# Reshaping a nanobody against a Cupriavidus SnoaL-like protein

The nanobody in this study covers a patch made of a strand, the loop leading into it and a nearby helix on a SnoaL-like domain-containing protein from Cupriavidus. Hydrophobic side chains share this surface with polar and charged ones. All structures and binding effects described here are predicted by computation, not measured.

Target sequence: MTDMKSLAERLDRLEAAHAIRALKLRYLRACDDKDPEAMRACFVAEGAHIHYDRIGTFAGRDALVQCFAELACRPTLREMHFAGQGDIRVREDGTAEGSWDLAYLALDDASGSRTFLTGRYLDVYVRVEGAWVIRSTVFTTGLLSAGAG

Starting nanobody: QVQLQESGGGLVQAGGSLRLSCAASGRTDSLGRVGWFRQAPGKEREFVATVYLLFSKPVYADFVKGRFTLSRDNAKNMVYLQMNSLKPEDTAVYYCGAAEEVSLEYKPEKYDYWGQGTQVTVSS

Predicted starting complex, target first:
Amino acid sequence: MTDMKSLAERLDRLEAAHAIRALKLRYLRACDDKDPEAMRACFVAEGAHIHYDRIGTFAGRDALVQCFAELACRPTLREMHFAGQGDIRVREDGTAEGSWDLAYLALDDASGSRTFLTGRYLDVYVRVEGAWVIRSTVFTTGLLSAGAG
Amino acid sequence: QVQLQESGGGLVQAGGSLRLSCAASGRTDSLGRVGWFRQAPGKEREFVATVYLLFSKPVYADFVKGRFTLSRDNAKNMVYLQMNSLKPEDTAVYYCGAAEEVSLEYKPEKYDYWGQGTQVTVSS
């Protein structure tokens, strides 16, 4: 027998997990669609911690977005990010964490290079004014295959 | 853990061309960018060009103005600098530099590994 308080807590966790999956998808699509402002909106306004293997560490969302706009926002670089379902847990303090397996494909029409990359995101999420945003994201590379460079 | 070795320098008349090569060995899979700097006598090492390896994006210093072209051969871990329309003011020791982290700053202190340098001399 589950009381109303317990049901509300279970529903909140399910809704949080659903919203966080949608958030991660929006972030990855912002990367693929070359949309710096959609990318920016996925993060806390201040103090985001971002570390991506083979790219670097960024203090705050604006540093990441600037790097993305300068290096990756060009039509000849065609990217596709495929994430798994995610292992998401809402913490007792109301934050959440997620672990995501990633497969990444890129074709660069200008250079002819091809990249296949896998790895894992370890993310921390917070709720700001009722919406989930990324507070911390760390990507660690797994497999890398690149050619025709 | 990463070793860089330059080659291809020499003496050339103004208007001529040279191709510099940078061979990378060791833990090269950790690198985010590889590039070229130069240093004339009595001057500080200055940025020439870099390529971001994951993004295959070259960036050039303003003074290059299309005269130099970066390219690479991933299979051989080679980065090349094709230098055309050379001027006497291009005379310098050219250094290959590499960094593990991607940065939009093109200063020598942002690069982690360096070669020994190769001399380029452009006569009038």

Residues are numbered sequentially along each chain, not by an antibody scheme. In the starting model, the nanobody's CDR2 loop sets Tyr52, Leu54 and Phe55 against a hydrophobic patch formed by target Ile55, Leu71 and Ala72. In CDR3, Val102 pairs its backbone with target Ile55, and Leu104 lies on the helix. From CDR1, Asp29 makes a backbone hydrogen bond to target Arg54.

Each variant is built from and compared with the baseline, the best design so far. Mutations are always in the nanobody.

## 1. Ser30→Tyr, Tyr52→Lys and Leu104→Asn

With Ser30→Tyr, Tyr52→Lys and Leu104→Asn, predicted binding is much weaker. Ser30 only grazes target Arg54, but Tyr52 rests on target Leu71, and Leu104 on target Gln66, Glu70 and Leu71. The variant cannot be placed reliably, so its contacts are unknown. Charged and polar replacements probably make poor partners for the target's leucine.

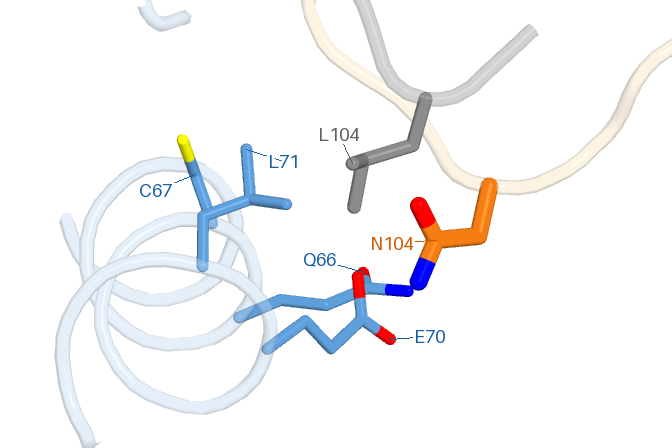
Leu104→Asn beside target Gln66, Cys67, Glu70 and Leu71, with the old side chain gray, the new one orange and target residues blue. Here and below, any dashes link polar atoms that lie close in one sampled model; some don't hold up in repeat predictions, and the text doesn't count them.

## 2. Gly32→Ala and Ser56→Gly

The variant carrying Gly32→Ala and Ser56→Gly ranks lower. In CDR1, Ala32 adds only a faint contact with target Ile55. In CDR2, glycine removes the hydroxyl of Ser56 and its hydrogen bond to target Ser113. That loss, or a more flexible loop, may explain the result.

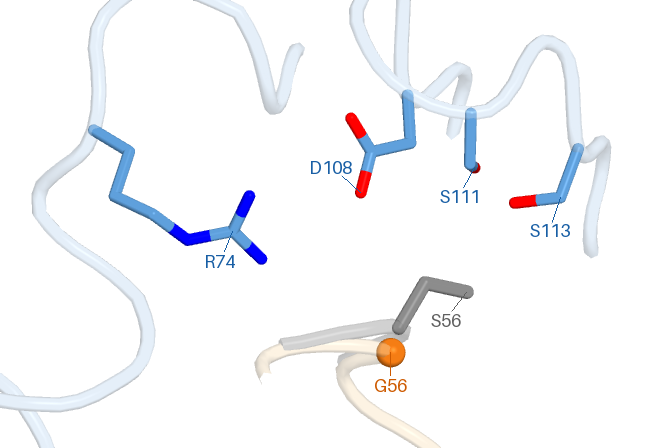
Ser56→Gly near target Arg74, Asp108, Ser111 and Ser113.

## 3. Leu31→Ile and Ser56→Asn

Leu31→Ile and Ser56→Asn are favored by the calculation, and both enter the baseline. Position 31 brushes target Arg54 with either side chain. Asn56 trades the bond to target Ser113 for hydrogen bonds to target Asp108 and Ser111 and a backbone bond to target Arg74. Its amide reaches farther than a hydroxyl, and the new network plausibly outweighs the loss of a bond from Lys57 to the backbone of target Glu70.

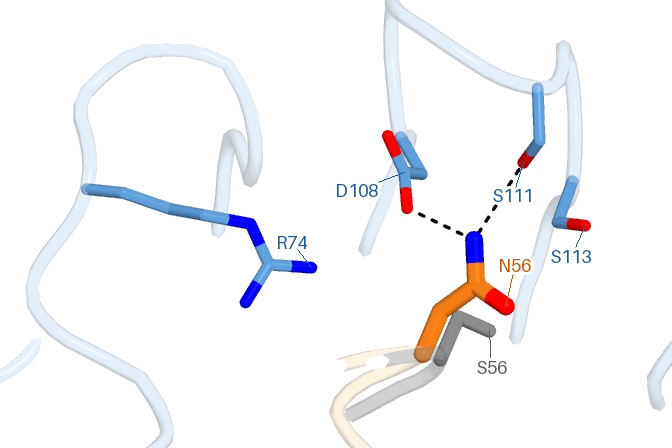
Ser56→Asn near target Arg74, Asp108, Ser111 and Ser113.

## 4. Lys57→Asn and Glu101→Asn

Combining Lys57→Asn with Glu101→Asn ranks far lower. In the baseline, Lys57 lies along target Leu71 and Arg74, while Glu101 in CDR3 meets target Gly56. Asparagine shortens each side chain and removes its charge. Either change could matter, and no dependable model of the complex emerges to separate them.

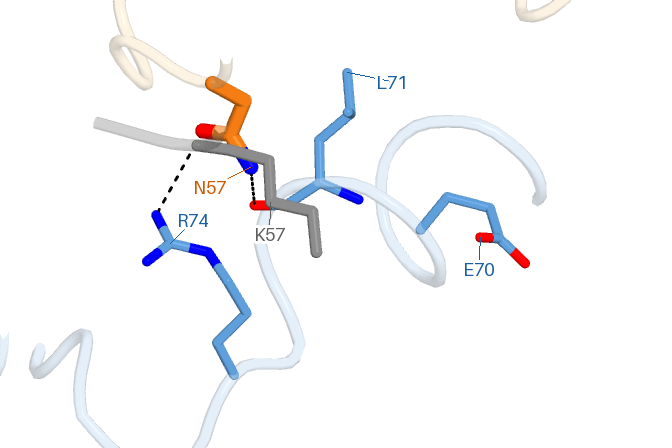
Lys57→Asn beside target Glu70, Leu71 and Arg74.

## 5. Leu54→Ala and Phe55→Tyr

Leu54→Ala and Phe55→Tyr make predicted binding stronger, and both are carried forward. Ala54 still reaches target Ile55. Tyr55 keeps the ring against target Ile55, Leu71 and Ala72, but gives up target Leu77 and a backbone bond to target Arg74.

The nanobody also settles differently. Asp29 loses its bond to target Arg54, and Asn56 its bonds to target Arg74 and Asp108. In exchange, Glu100 and Val102 form backbone-to-backbone hydrogen bonds with target Thr57, and Val102 meets target Phe58. The smaller residue at 54 may let CDR3 align with this strand.

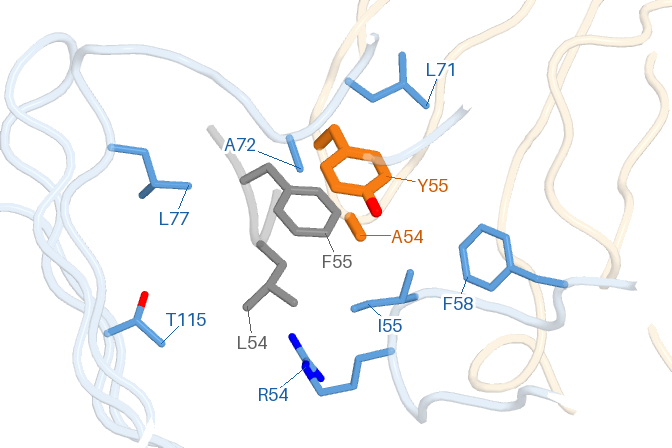
Phe55→Tyr and Leu54→Ala among target Ile55, Phe58, Leu71, Ala72 and Leu77.

## 6. Ser103→Asn and Leu104→Ala

The CDR3 pair Ser103→Asn and Leu104→Ala is strongly disfavored. Ser103 has only a marginal contact with target Cys67, whereas Leu104 covers target Gln66, Cys67 and Glu70. The variant's placement is uncertain, but alanine is probably too short to cover that stretch of helix.

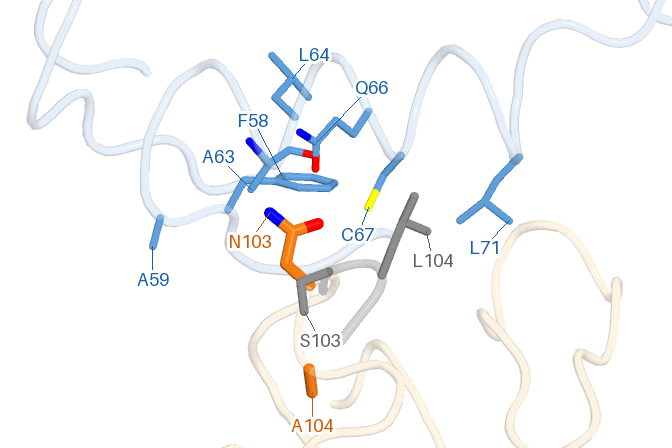
Leu104→Ala and Ser103→Asn, laid onto the earlier design's pose, near target Gln66, Cys67 and Leu71.

## 7. Ser30→Ile, Ala54→Leu and Tyr55→Phe

Together, Ser30→Ile, Ala54→Leu and Tyr55→Phe weaken predicted binding. Ile30 merely skims target Arg54, and the other mutations undo variant 5. The older arrangement returns, with hydrogen bonds to target Arg54, Arg74 and Asp108, while CDR3 lets go of target Thr57 and Phe58. This suggests that pairing with the strand is worth more than the recovered bonds.

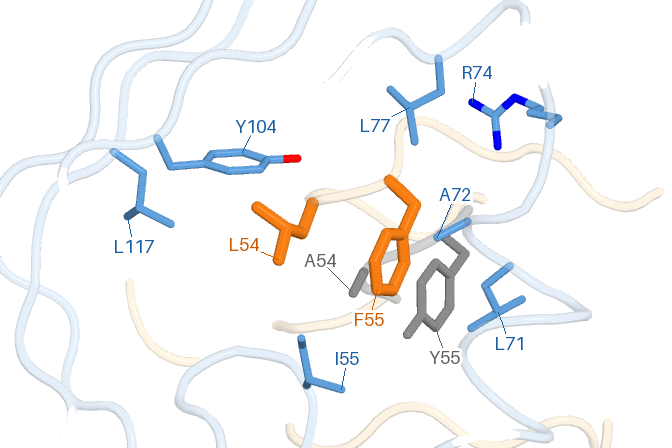
Tyr55→Phe and Ala54→Leu among target Ile55, Leu71, Ala72, Arg74 and Leu77.

## 8. Glu101→Ser and Val102→Ala

Glu101→Ser with Val102→Ala ranks far below the baseline. Val102 bonds to the backbone of target Thr57 and sits against target Phe58 and Cys67. Ala102 touches target Ile55 and Phe58 but lacks that bond. Branched valine favors an extended backbone, so alanine may support the pairing less well. Position 101 stays in light contact with target Thr57, though its lost charge could also count.

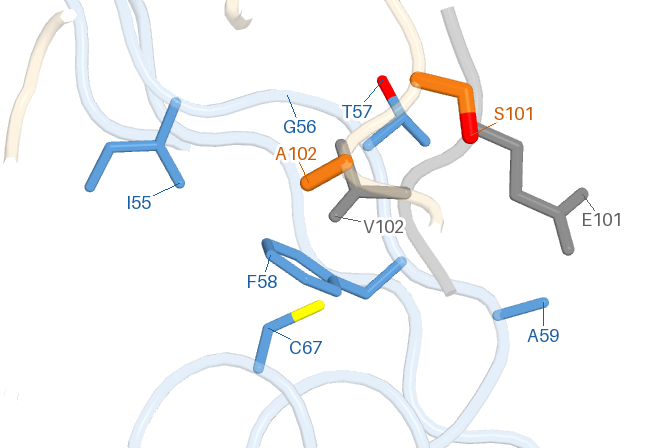
Val102→Ala and Glu101→Ser beside target Ile55, Thr57, Phe58 and Cys67.

## 9. Tyr52→Val, Glu100→Tyr and Glu101→Ser

After Tyr52→Val, Glu100→Tyr and Glu101→Ser, predicted binding is far weaker, and no trustworthy bound arrangement appears. Valine removes the ring that rests on target Leu71, while tyrosine adds bulk where the backbone pairs with target Thr57. Either could be costly, as could changing Glu101 beside the same strand.

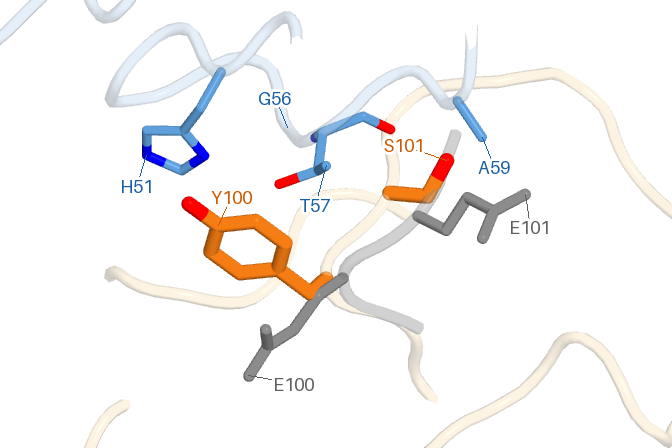
Glu100→Tyr and Glu101→Ser, laid onto the earlier design's pose, near target His51, Gly56, Thr57 and Ala59.

## 10. Tyr55→Phe, Asn56→His and Glu100→Gly

The variant with Tyr55→Phe, Asn56→His and Glu100→Gly ranks higher and becomes the baseline. Phe55 holds target Leu71 and Ala72 but leaves target Ile55. His56, like the asparagine just before it, has no lasting partner. Gly100 keeps the backbone bond to target Thr57, which needs no side chain.

Elsewhere, Leu53 gains contact with target Arg54, while Lys57 leaves target Leu71 and Val102 leaves target Cys67. These contacts do not clearly explain the gain, and no single mutation can take the credit.

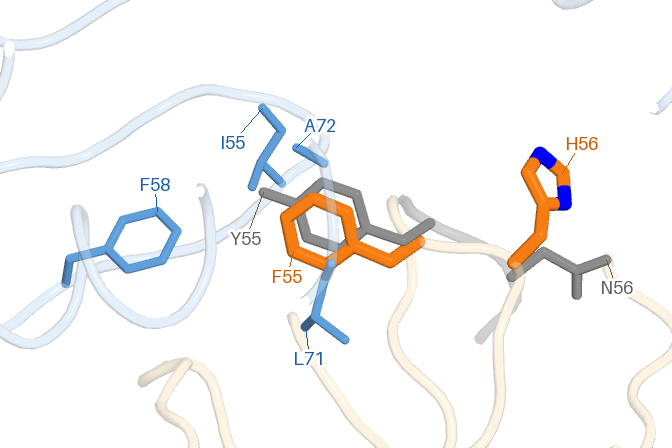
Tyr55→Phe and Asn56→His near target Ile55, Phe58, Leu71 and Ala72.

## 11. Leu53→Trp, Lys57→Asn and Glu101→Asn

Leu53→Trp, Lys57→Asn and Glu101→Asn are heavily disfavored as a set. In the baseline, Leu53 leans on target Arg54, Lys57 has no persistent contact, and Glu101 grazes target Thr57 and Ala59. Tryptophan may fit poorly in the leucine's place, but the complex is too uncertain to show a cause.

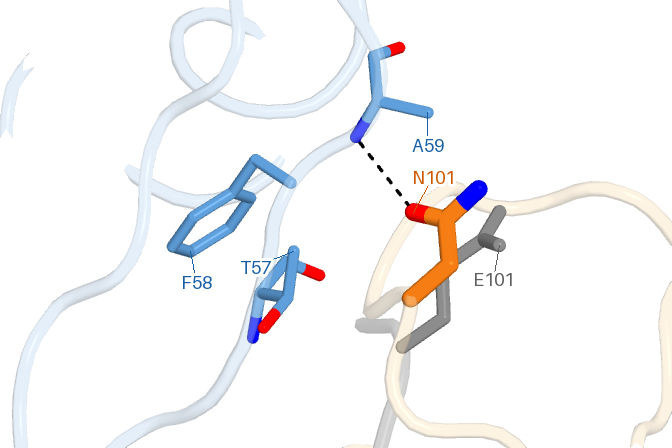
Glu101→Asn beside target Thr57, Phe58 and Ala59.

## 12. Leu53→Trp, Ala54→Leu and Glu101→Asn

Introducing Leu53→Trp, Ala54→Leu and Glu101→Asn gives much weaker predicted binding. Trp53 loses target Arg54, Leu54 stays on target Ile55, and Asn101 drifts toward target Ile55 and Gly56. The nanobody moves, gaining bonds to target Arg54, Arg74 and Ser113 but losing its backbone pairing with target Thr57. The exchange resembles variant 7, which also has Leu54.

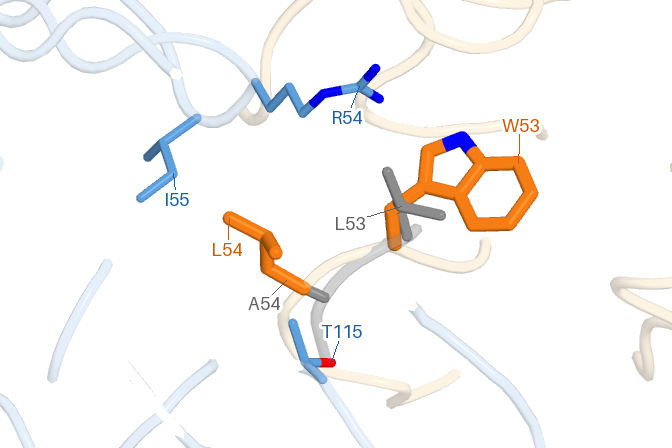
Ala54→Leu and Leu53→Trp near target Arg54, Ile55 and Thr115, with the old binder laid onto the new pose.

## 13. Asp29→Phe and Ala54→Leu

Asp29→Phe plus Ala54→Leu ranks much lower. Asp29 has no stable contact in the baseline, and Phe29 only brushes target Asp53 and Arg54, polar company for an aromatic ring. Leu54 keeps target Ile55, which Phe55 and Val102 now touch too. The strand pairing survives, so lost contacts do not explain this result.

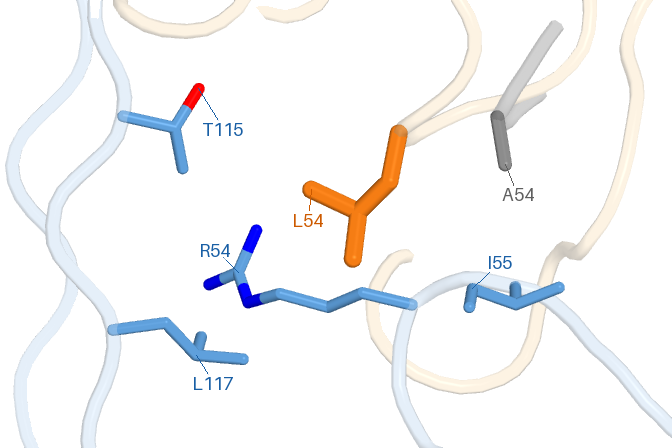
Ala54→Leu beside target Arg54, Ile55, Thr115 and Leu117.

## 14. Leu53→Trp and Glu101→Asn

With Leu53→Trp and Glu101→Asn, the design falls far down the ranking. Trp53 meets target Arg54 more loosely than leucine does, and Asn101 keeps only a light touch on target Thr57. Added contacts from Phe55 to target Ile55 and from Val102 to target Gly56 and Cys67 do not compensate. The pair is thus costly even without the Leu54 of variant 12.

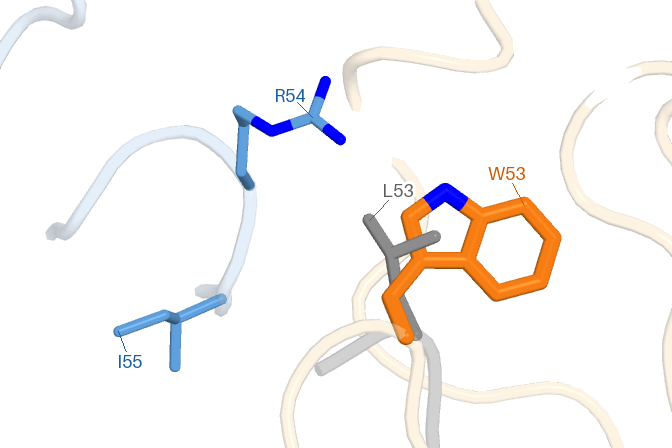
Leu53→Trp beside target Arg54 and Ile55.

## 15. Ala54→Leu and Lys57→Asn

Ala54→Leu and Lys57→Asn sharply weaken predicted binding. Leu54 remains on target Ile55 as the nanobody repositions, bringing Asn57 against target Arg74 and His56 against target Ser113. The larger residue at 54 may again disturb the fit, although the contacts reveal no clear penalty and the lost lysine could contribute.

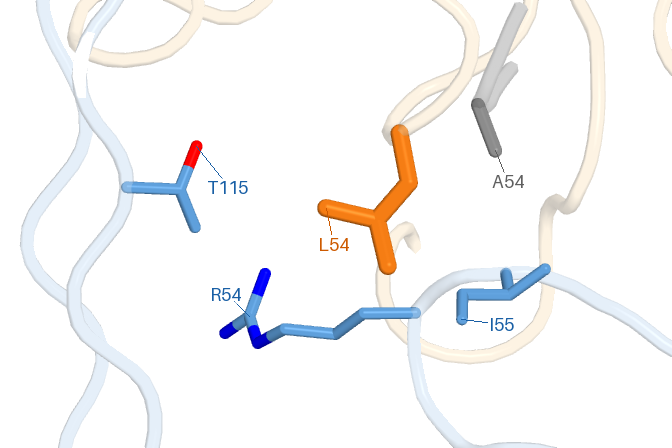
Ala54→Leu near target Arg54, Ile55 and Thr115.

## 16. Leu53→Val, Phe55→Asp and Leu104→Phe

The combination of Leu53→Val, Phe55→Asp and Leu104→Phe is strongly disfavored by the calculation and yields no reliable placement. Aspartate would put a charge against hydrophobic target Leu71 and Ala72. Valine may also fall short of target Arg54, and phenylalanine may crowd the helix where Leu104 fits.

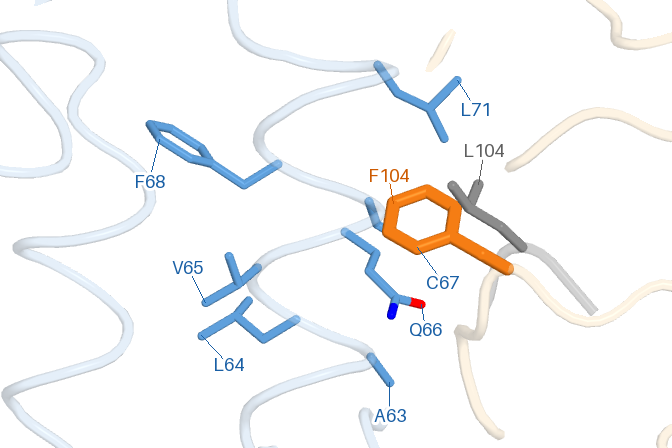
Leu104→Phe, laid onto the earlier design's pose, near target Ala63, Gln66, Cys67 and Leu71.

## 17. Ala54→Leu and Glu101→Asn

Pairing Ala54→Leu with Glu101→Asn ranks far lower. Leu54 still meets target Ile55, but Asn101 slides toward target Ile55 and Gly56 as the nanobody moves. Backbone bonds to target Arg54 and Arg74 return, while Leu53 leaves target Arg54 and Gly100 and Val102 release target Thr57. The rearrangement of variant 12 therefore largely recurs without Trp53.

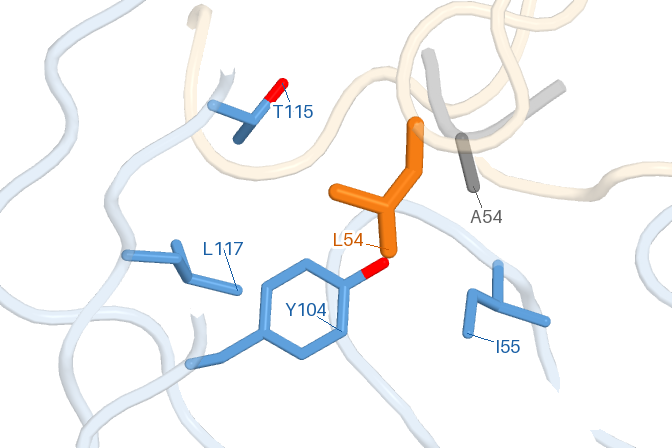
Ala54→Leu near target Ile55, Tyr104, Thr115 and Leu117, with the old binder laid onto the new pose.

## 18. Ala99→Pro and Glu101→Asn

For Ala99→Pro with Glu101→Asn, predicted binding is much weaker. Neither residue at 99 engages the target, and Asn101 settles against target Ala59. However, Gly100 loses its bond to target Thr57, perhaps because proline constrains the adjoining CDR3 backbone. Leu53 and Leu104 lose target Arg54 and Leu71 respectively, and Asp29 approaches the like charge of target Asp53.

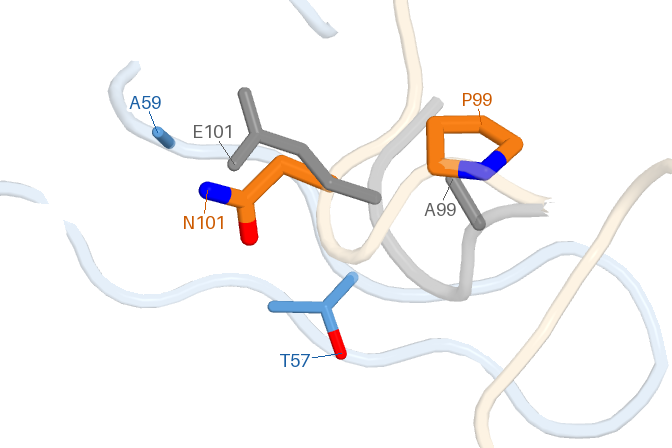
Glu101→Asn and Ala99→Pro near target Thr57 and Ala59.

## The resulting design

The best design is variant 10, which ranks far above the start and has a confidently predicted interface. It carries Leu31→Ile, Leu54→Ala, Ser56→His and Glu100→Gly.

Final nanobody: QVQLQESGGGLVQAGGSLRLSCAASGRTDSIGRVGWFRQAPGKEREFVATVYLAFHKPVYADFVKGRFTLSRDNAKNMVYLQMNSLKPEDTAVYYCGAAGEVSLEYKPEKYDYWGQGTQVTVSS

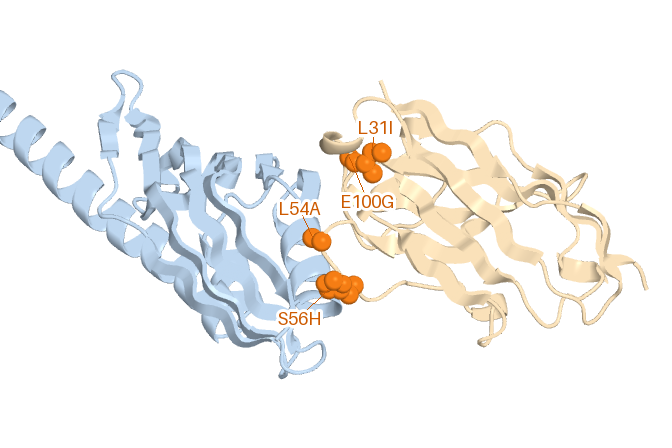
The whole final complex, with the target pale blue, the binder pale orange and side chains that differ from the start as orange spheres.

## What this target wants from a binder

The predictions favor backbone pairing along the target's strand, combined with hydrophobic cover of its helix. Nanobody Gly100 and Val102 pair with target Thr57, and the branched valine also rests on target Phe58. On the helix, the favored designs keep Tyr52 against target Leu71, an aromatic ring at 55 (Phe or Tyr) against target Leu71 and Ala72, and Leu104 across target Gln66, Cys67, Glu70 and Leu71. Leucine at 53 suits target Arg54, and a small alanine at 54 suffices for target Ile55.

The calculations disfavor variants that put polar or charged residues at nanobody positions 52, 55 or 104, resize Leu53 or Leu104, shrink Val102 or add proline at 99. Every variant that restores Leu54, or replaces Lys57 or Glu101, also ranks lower, although the last two make little contact in the final model. Because these mutations always come with others, their individual costs remain inferences. Extra contacts alone do not raise the ranking, and those gained at the expense of pairing with target Thr57 are predicted to be a poor trade.